Mutations in an antibody Fv designed against ThiS

The target is the thiamine biosynthesis protein ThiS from Vibrionaceae: MTTTTAIQIRVNDKPVEIPADDTTLSALLTQLAMPLDATAVALNDEIVARSAWDATVLSAGDRIALFQAIAGG

The starting Fv, numbered sequentially along each chain, is: VH: EVQLVQSGAEVKKPGESLKISCKGSGYDDTYYNDGWVRQMPGKGLEWMGIINPDFDVTRYSPSFQGQVTISADKSITTAYLQWSSLKASDTAMYYCARRGVGVRGRAFALWGQGTLVTVSS VL: DIVMTQTPLSSPVTLGQPASISCRSSQSLVTSSGINRLSWLQQRPGQPPRLLIYEASNRFSGVPDRFSGSGAGTDFTLKISRVEAEDVGVYYCMQNYEIPNTFGGGTKVEIK

Co-folded model of the target and the binder:
């Protein structure tokens, strides 16, 4: 069954549409191939700890900033 | 239907370098990931690694870490797979695959036609 | 790394008869949102892989309805209800749950 509903968020100032049934920070980071142990995340200008990513549900209009301490090789 | 176009077949000797490419129209979305897959003659598919060019993130399967370099030029929507010193055991078909992010990131829907690399003395 | 195990290795099938392919993962592929991150790919002889099924059960655009995917967690199945000549090839499951992504060993479907 495919979702027919999407929400729009912004990731590093670029628009991204995500399915309404898969809206956690952890899902977003996985889809971006981000290294979870080397990525810092701010949601609407507030840092979100890695331990909270699975439980952090995104809403339309949310602004996500991703920072990476070490580039992958 | 959009497809990824890979560079042509290569015949090389051990010790030579090689860089192969995978170019296509990206998704209209802002972000995408390109993956590389090896298929040795008569064998199954092996995931080599992935790149997100917007974040300079490259992730490798442990078997390929340090053995190849994955890179990209986002300005021409092209990913690369590169060896500094080829071995005969690198003889294989190499595929690229692309996915978007968000609704289009649910699976690798775009696949290149493959690049055959033959390494022999 | 998540290990993907496919059975059978080979599935010779009479035209028009069903085929069933099993894939098992070494850990659960379900996300906190309840999404099973498992894809099925088809590779016809001499061709690149192509996507058939994503998220365990969703047919990709243009895939005939004789292909269906089912399962959850660690156990997944691809079924072809009535095998046609064009279905000959090797089928792979692939987990999209974590990086590195990994493939099953493949199942060859052939006409007997």
């Amino acid at each position: 069954m495919t979702t027919t509903t999407a929400i729009q968020i912004r990731v590093n100032d670029k628009p991204v549409e995500i399915p309404a049934d898969d809206t956690t920070l952890s899902a977003l980071l996985t889809q971006l191939a981000m290294p979870l142990d080397a990525t810092a995340v701010a949601l609407n200008d507030e840092i979100v700890a890695r331990s909270a990513w699975d439980a952090t549900v995104l809403s339309a209009g949310d602004r996500i900033a991703l920072f990476q301490a070490i580039a992958g090789g | 239907e959009v497809q990824l176009v890979q560079s042509g077949a290569e015949v090389k000797k051990p010790g030579e370098s090689l860089k192969i490419s995978c170019k296509g129209s990206g998704y209209d979305d802002t972000y995408y990931n390109d993956g590389w897959v090896r298929q040795m003659p008569g064998k199954g598919l092996e995931w080599m690694g992935i790149i997100n060019p917007d974040f300079d993130v490259t992730r490798y399967s442990p078997s390929f870490q340090g053995q190849v370099t994955i890179s990209a030029d986002k300005s021409i929507t092209t990913a690369y797979l590169q060896w500094s010193s080829l071995k005969a055991s690198d003889t294989a078909m190499y595929y690229c695959a692309r996915r978007g992010v968000g609704v289009r990131g649910r699976a690798f829907a775009l696949w290149g036609q493959g690049t055959l690399v033959t390494v022999s003395s | 790394d998540i290990v993907m195990t496919q059975t059978p290795l080979s599935s010779p099938v009479t035209l028009g008869q069903p085929a069933s392919i099993s894939c098992r993962s070494s850990q659960s592929l379900v996300t906190s949102s309840g999404i099973n991150r498992l894809s099925w790919l088809q590779q016809r002889p001499g061709q690149p892989p192509r996507l058939l099924i994503y998220e365990a059960s969703n047919r990709f655009s243009g895939v005939p309805d004789r292909f269906s995917g089912s399962g959850a967690g660690t156990d997944f199945t691809l079924k072809i209800s009535r095998v046609e000549a064009e279905d000959v090839g090797v089928y792979y499951c692939m987990q999209n749950y974590e990086i590195p992504n990994t493939f099953g060993g493949g199942t060859k479907v052939e006409i007997k």

All structures and outcomes are computed rather than measured, with each effect judged by comparing predicted interfaces.

The first variant, VH R59V, replaces a CDR-H2 arginine that hydrogen-bonds to the backbone of target Ala33 and Met34 and rests against Pro35. The modelled interaction gets weaker, so the starting design remains the parent. The variant has no reliable pose, but valine cannot form those side-chain bonds, which probably explains the loss.

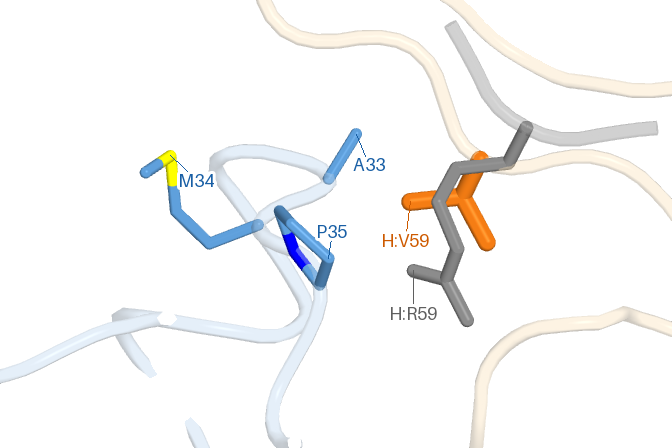
VH R59V beside target Ala33, Met34 and Pro35, with the old side chain gray, the new one orange and target residues blue. Only one of the repeated predictions is pictured each time, with dashes for its possible hydrogen bonds; only those that persist from model to model count as bonds in the text.

VL T31S trims a CDR-L1 threonine that only grazes target Asp22. Predicted affinity is higher, and this variant becomes the parent. Serine is just as peripheral, but neighboring VL Ser32 gains hydrogen bonds to target Thr24 and Ser26. Removing the methyl group may let the loop settle more favorably.

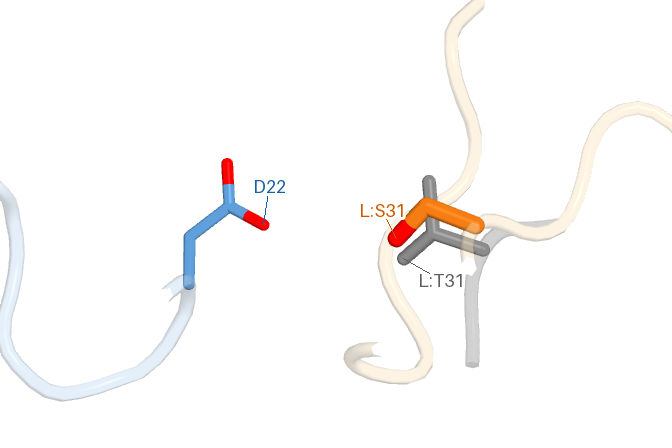
VL T31S near target Asp22.

Next comes VH R59L + VH G102R + VL S32K. VH Arg59 holds the target backbone, VH Gly102 brushes target Glu17, and VL Ser32 bonds to target Thr24 and Ser26. The result is a far poorer predicted binder, and it is dropped. No dependable pose emerges; losing two hydrogen-bonding side chains is a plausible cause.

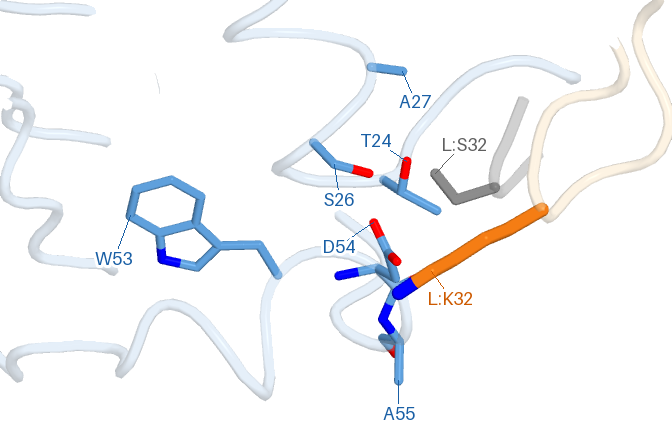
VL S32K laid onto the parent's pose, near target Thr24, Ser26 and Asp54.

VH D54E + VH G102K + VL S31Y changes an aspartate salt-bridged to target Lys14 and two residues that skim target Glu17 and Asp22, respectively. Predicted affinity is much lower, and the parent stays. VH Glu54 keeps the bridge, VH Lys102 remains marginal, and VL Tyr31 reaches target Ser26, Ala27 and Thr30. However, the pose shifts, and CDR-H1 loses its hold on target Val11. The bulky tyrosine may displace the Fv, although its effect is not isolated.

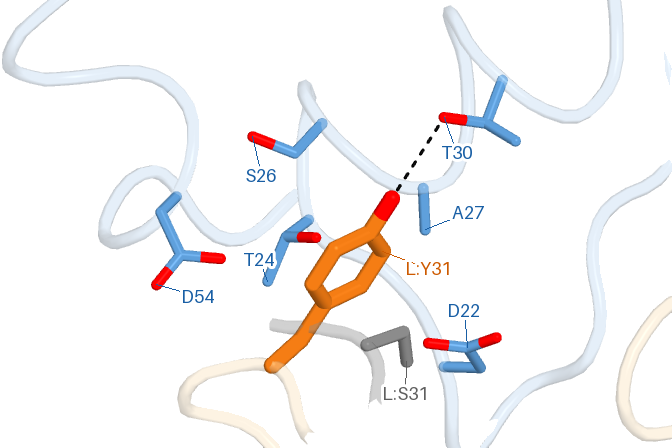
VL S31Y near target Ser26, Ala27 and Thr30.

VH Y31I + VH R106W + VL I35F alters three loops. VH Tyr31 bonds to the backbone of target Val11 and contacts Lys14, Val16 and Leu32. VH Arg106 touches target Gln31 and forms a salt bridge with target Asp22, which VL Ile35 also contacts. The modelled interaction gets stronger, and all three mutations pass into the new parent.

VH Ile31 touches only target Val16, while VH Trp106 hydrogen-bonds to target Asp22 and lies across Ala27, Thr30 and Gln31. VL Phe35 covers target Asp21 and Asp22. Elsewhere, VH Phe55 trades target Met34 for Val11 and Lys14, and VH Asp54 loses its salt bridge. Broader aromatic packing may outweigh the losses, but no single mutation can be credited.

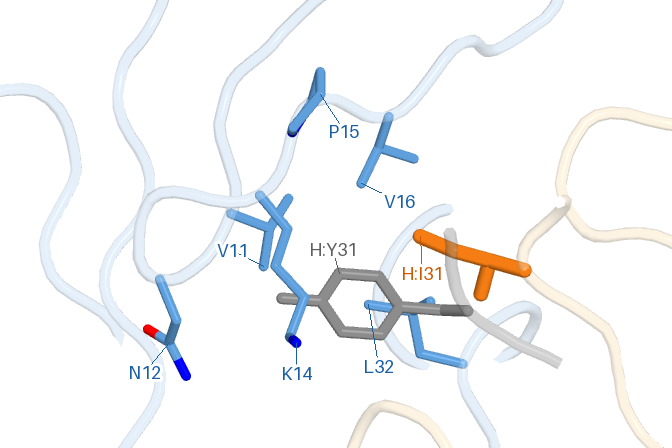
VH Y31I near target Val11, Lys14, Val16 and Leu32.

In VH T58I + VH R99K + VH V103L, the original threonine has no consistent target contact, the arginine bonds to the backbone of target Thr30, and the valine grazes target Gln31. Predicted affinity is about the same, so the parent is kept. Neither VH Ile58 nor VH Lys99 engages the target steadily, and VH Leu103 just reaches target Pro19. The arginine's bond appears dispensable, at least in this combination, which preserves the charge.

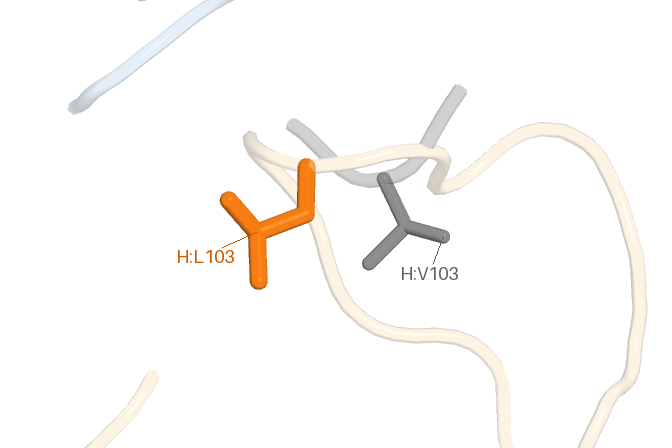
VH V103L, with no target residue close enough to be drawn.

VH N52M + VH R99W + VL S33Y replaces side chains that hydrogen-bond, respectively, to the target's Leu32 backbone, Thr30 backbone and Asp22. The modelled interaction becomes much weaker, and the variant is discarded. Its pose is too uncertain to interpret, though larger, greasier residues could both break bonds and crowd these polar sites.

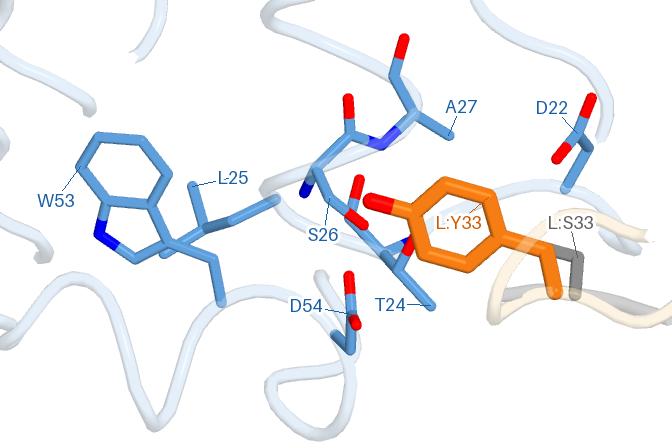
VL S33Y laid onto the parent's pose, near target Asp22, Thr24 and Ser26.

VH W106Y exchanges the tryptophan that bonds to target Asp22 and covers Ala27, Thr30 and Gln31. This is a comparable predicted binder, and tryptophan stays. Tyrosine still lies against target Thr30 and Gln31 and bonds instead to the Ala27 backbone. Either aromatic ring, each with a polar group, seems to suit this helix face.

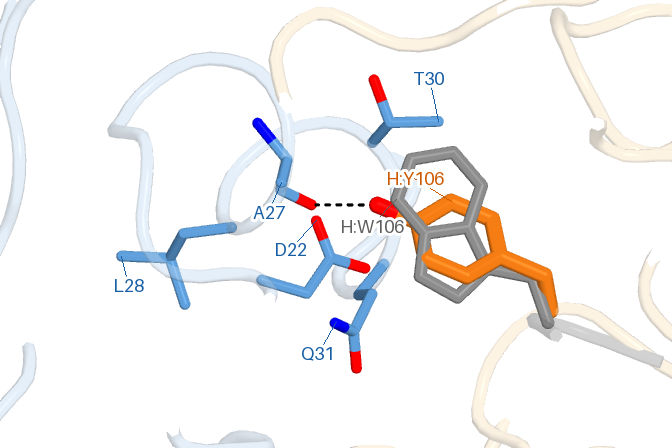
VH W106Y near target Asp22, Ala27, Thr30 and Gln31.

VH R99H + VL S33Y + VL F35R changes the arginine bonded to target Thr30, the serine bonded to target Asp22, and the phenylalanine over target Asp21 and Asp22. Predicted affinity falls sharply, leaving the parent in place. VL Arg35 forms salt bridges with both aspartates, but VL Tyr33 packs without the serine's bond and VH His99 only brushes target Gln31. VH Arg104 and VH Trp106 also lose their links to target Asp21 and Asp22, respectively. The new bridges may come at the expense of a more useful existing network.

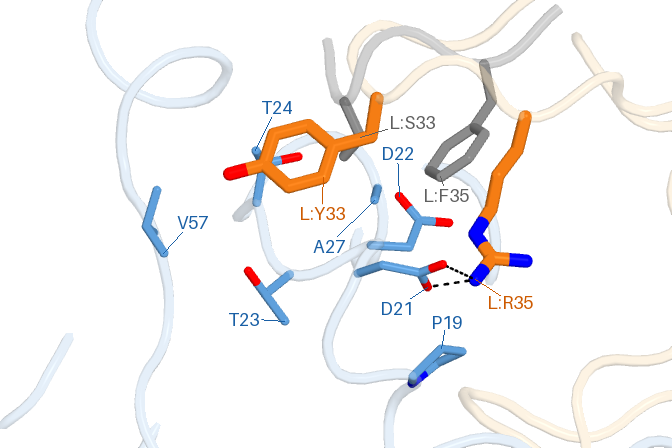
VL S33Y + VL F35R near target Asp21, Asp22 and Thr24.

VH F55Y adds a hydroxyl to the ring that sits against target Val11, Lys14 and Leu32. The modelled interaction is essentially unchanged, and the mutation is not adopted. Tyrosine retains contact with target Val11 and Leu32 and bonds to the Val11 backbone, while VH Asp54 regains its bridge to target Lys14. These polar gains may only repay the cost of shedding water.

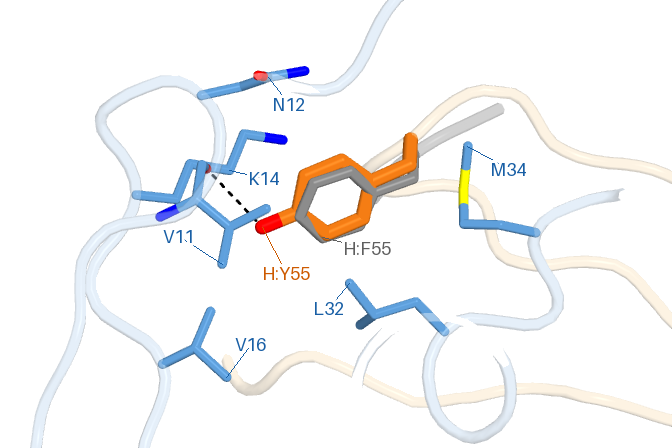
VH F55Y near target Val11, Lys14 and Leu32.

VH F55S puts a small polar residue against the same patch. It makes a much poorer predicted binder and is set aside. The complex cannot be placed with confidence, but the contrast with tyrosine suggests that target Val11 and Leu32 need a large ring covering them.

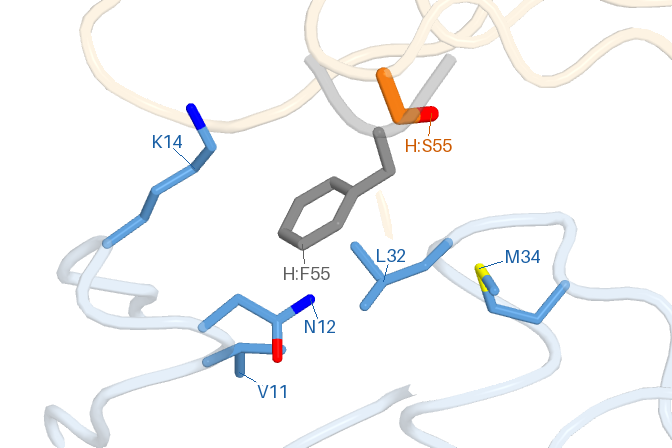
VH F55S laid onto the parent's pose, near target Val11, Lys14 and Leu32.

VH R59I + VH R99V + VL S32W replaces the arginines bonded to the target backbone at Ala33, Met34 and Thr30, along with the serine bonded to target Thr24 and Ser26. Predicted affinity is far lower, and the parent stands. There is no trustworthy pose, but lost hydrogen bonds are a likely cause, in line with earlier changes at VH 59 and VL 32.

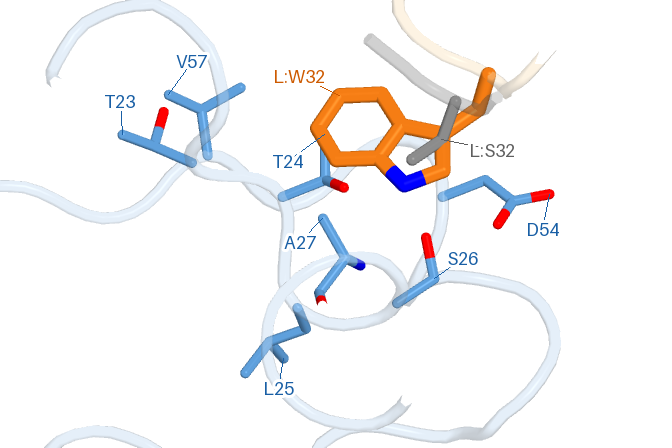
VL S32W laid onto the parent's pose, near target Thr24, Ser26 and Asp54.

VH D54Q neutralizes an aspartate that, in this parent, hardly reaches target Lys14. Predicted affinity holds level, and the parent is unchanged. Glutamine makes the same glancing contact, suggesting that the charge contributes little here.

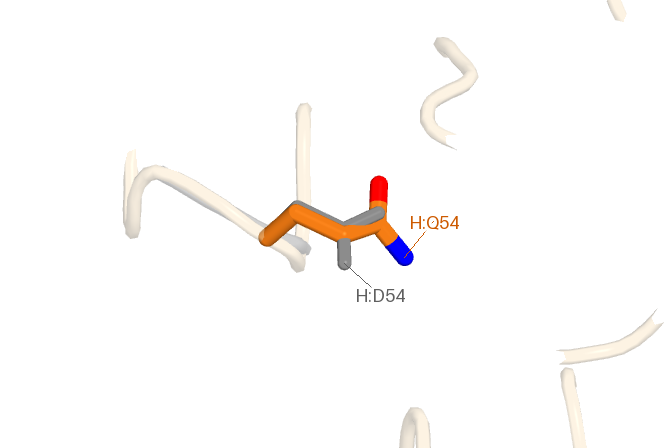
VH D54Q, with no target residue near enough to show.

VL S32R replaces the serine that bonds to target Thr24 and Ser26 and touches target Asp54. The modelled interaction gets far weaker, so serine is retained. Arginine forms a salt bridge with target Asp54 but gives up the serine's hydrogen bonds. A small, closely fitting hydroxyl seems to matter more here than complementary charge.

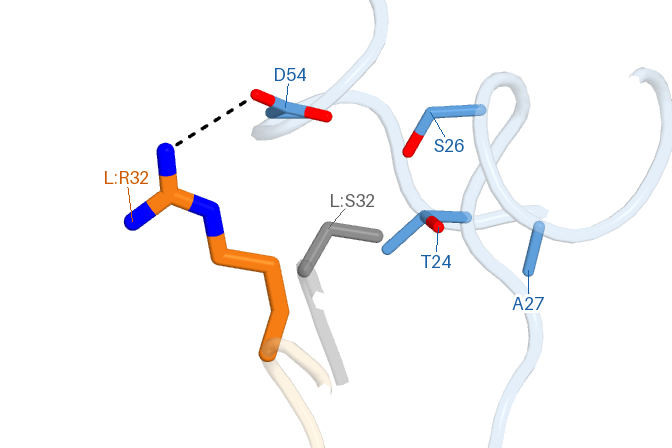
VL S32R near target Thr24, Ser26 and Asp54.

VH D54F swaps the aspartate at the fringe of target Lys14 for an aromatic ring. The variant is neither a better nor a poorer predicted binder and is not carried forward. Phenylalanine likewise only skims the lysine, and VH Trp106 adds packing against target Asp22. VH 54 appears to tolerate quite different chemistry.

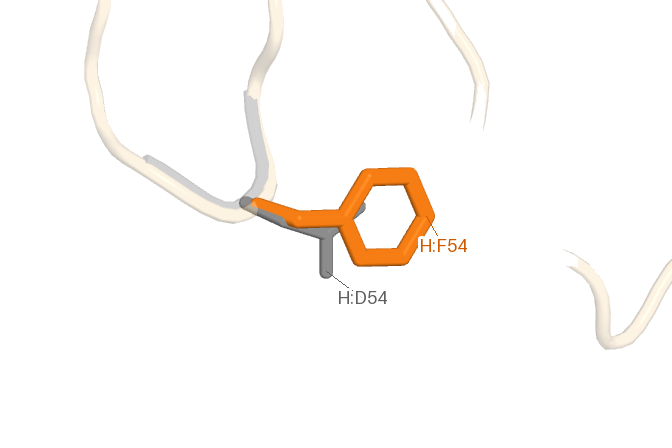
VH D54F, with no target residue within drawing range.

VH N33F replaces a CDR-H1 asparagine that hydrogen-bonds to the backbone of target Gln31. Predicted affinity is much lower, and the asparagine stays. Phenylalanine contacts target Leu32 and Ala33 but cannot make that bond. VH Phe55 also loses target Lys14, VH Arg104 loses target Asp21, and VH Arg99 moves its bond from target Thr30 to Gln31. The ring probably disturbs the fit well beyond its own site.

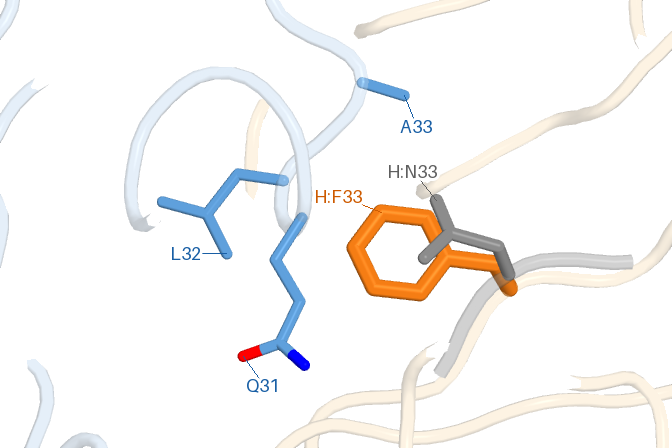
VH N33F near target Gln31, Leu32 and Ala33.

The best design carries VH Y31I + VH R106W + VL T31S + VL I35F. It is a far better predicted binder than the starting Fv, and its interface is modelled with confidence. Its sequence is: VH: EVQLVQSGAEVKKPGESLKISCKGSGYDDTIYNDGWVRQMPGKGLEWMGIINPDFDVTRYSPSFQGQVTISADKSITTAYLQWSSLKASDTAMYYCARRGVGVRGWAFALWGQGTLVTVSS VL: DIVMTQTPLSSPVTLGQPASISCRSSQSLVSSSGFNRLSWLQQRPGQPPRLLIYEASNRFSGVPDRFSGSGAGTDFTLKISRVEAEDVGVYYCMQNYEIPNTFGGGTKVEIK

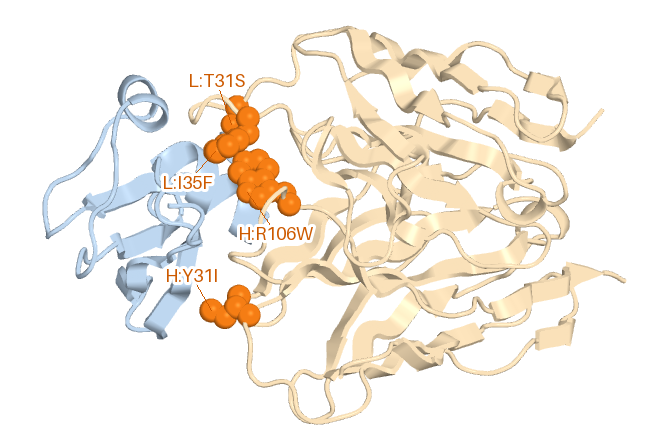
The final complex, with the target pale blue, the Fv pale orange and side chains that differ from the start as orange spheres.

The predictions favor polar side chains that bond to the target backbone from Gln31 to Met34. Single mutations support keeping VH Asn33 and VH Arg59, while the case for VH Asn52 rests on a combined variant. VH 99 seems to accept arginine or lysine. The models also favor phenylalanine or tyrosine at VH 55, over target Val11 and Leu32, and tryptophan or tyrosine at VH 106, along the target's Ala27 to Gln31 helix face.

Around target Asp21 to Ser26, the favored arrangement has serines at VL 31, 32 and 33, with the clearest evidence for the first two. VL Phe35 covers the target's aspartates, and VH Arg104 and VL Arg37 pair with their charges. VH 54 offers room for variation but no predicted gain. The changes to avoid are bulky residues at those serines or at VH 33, removal of the VH 55 ring, and hydrophobic replacements for VH Arg59. In these models, a new salt bridge does not make up for disrupting the hydrogen bonds of CDR-L1.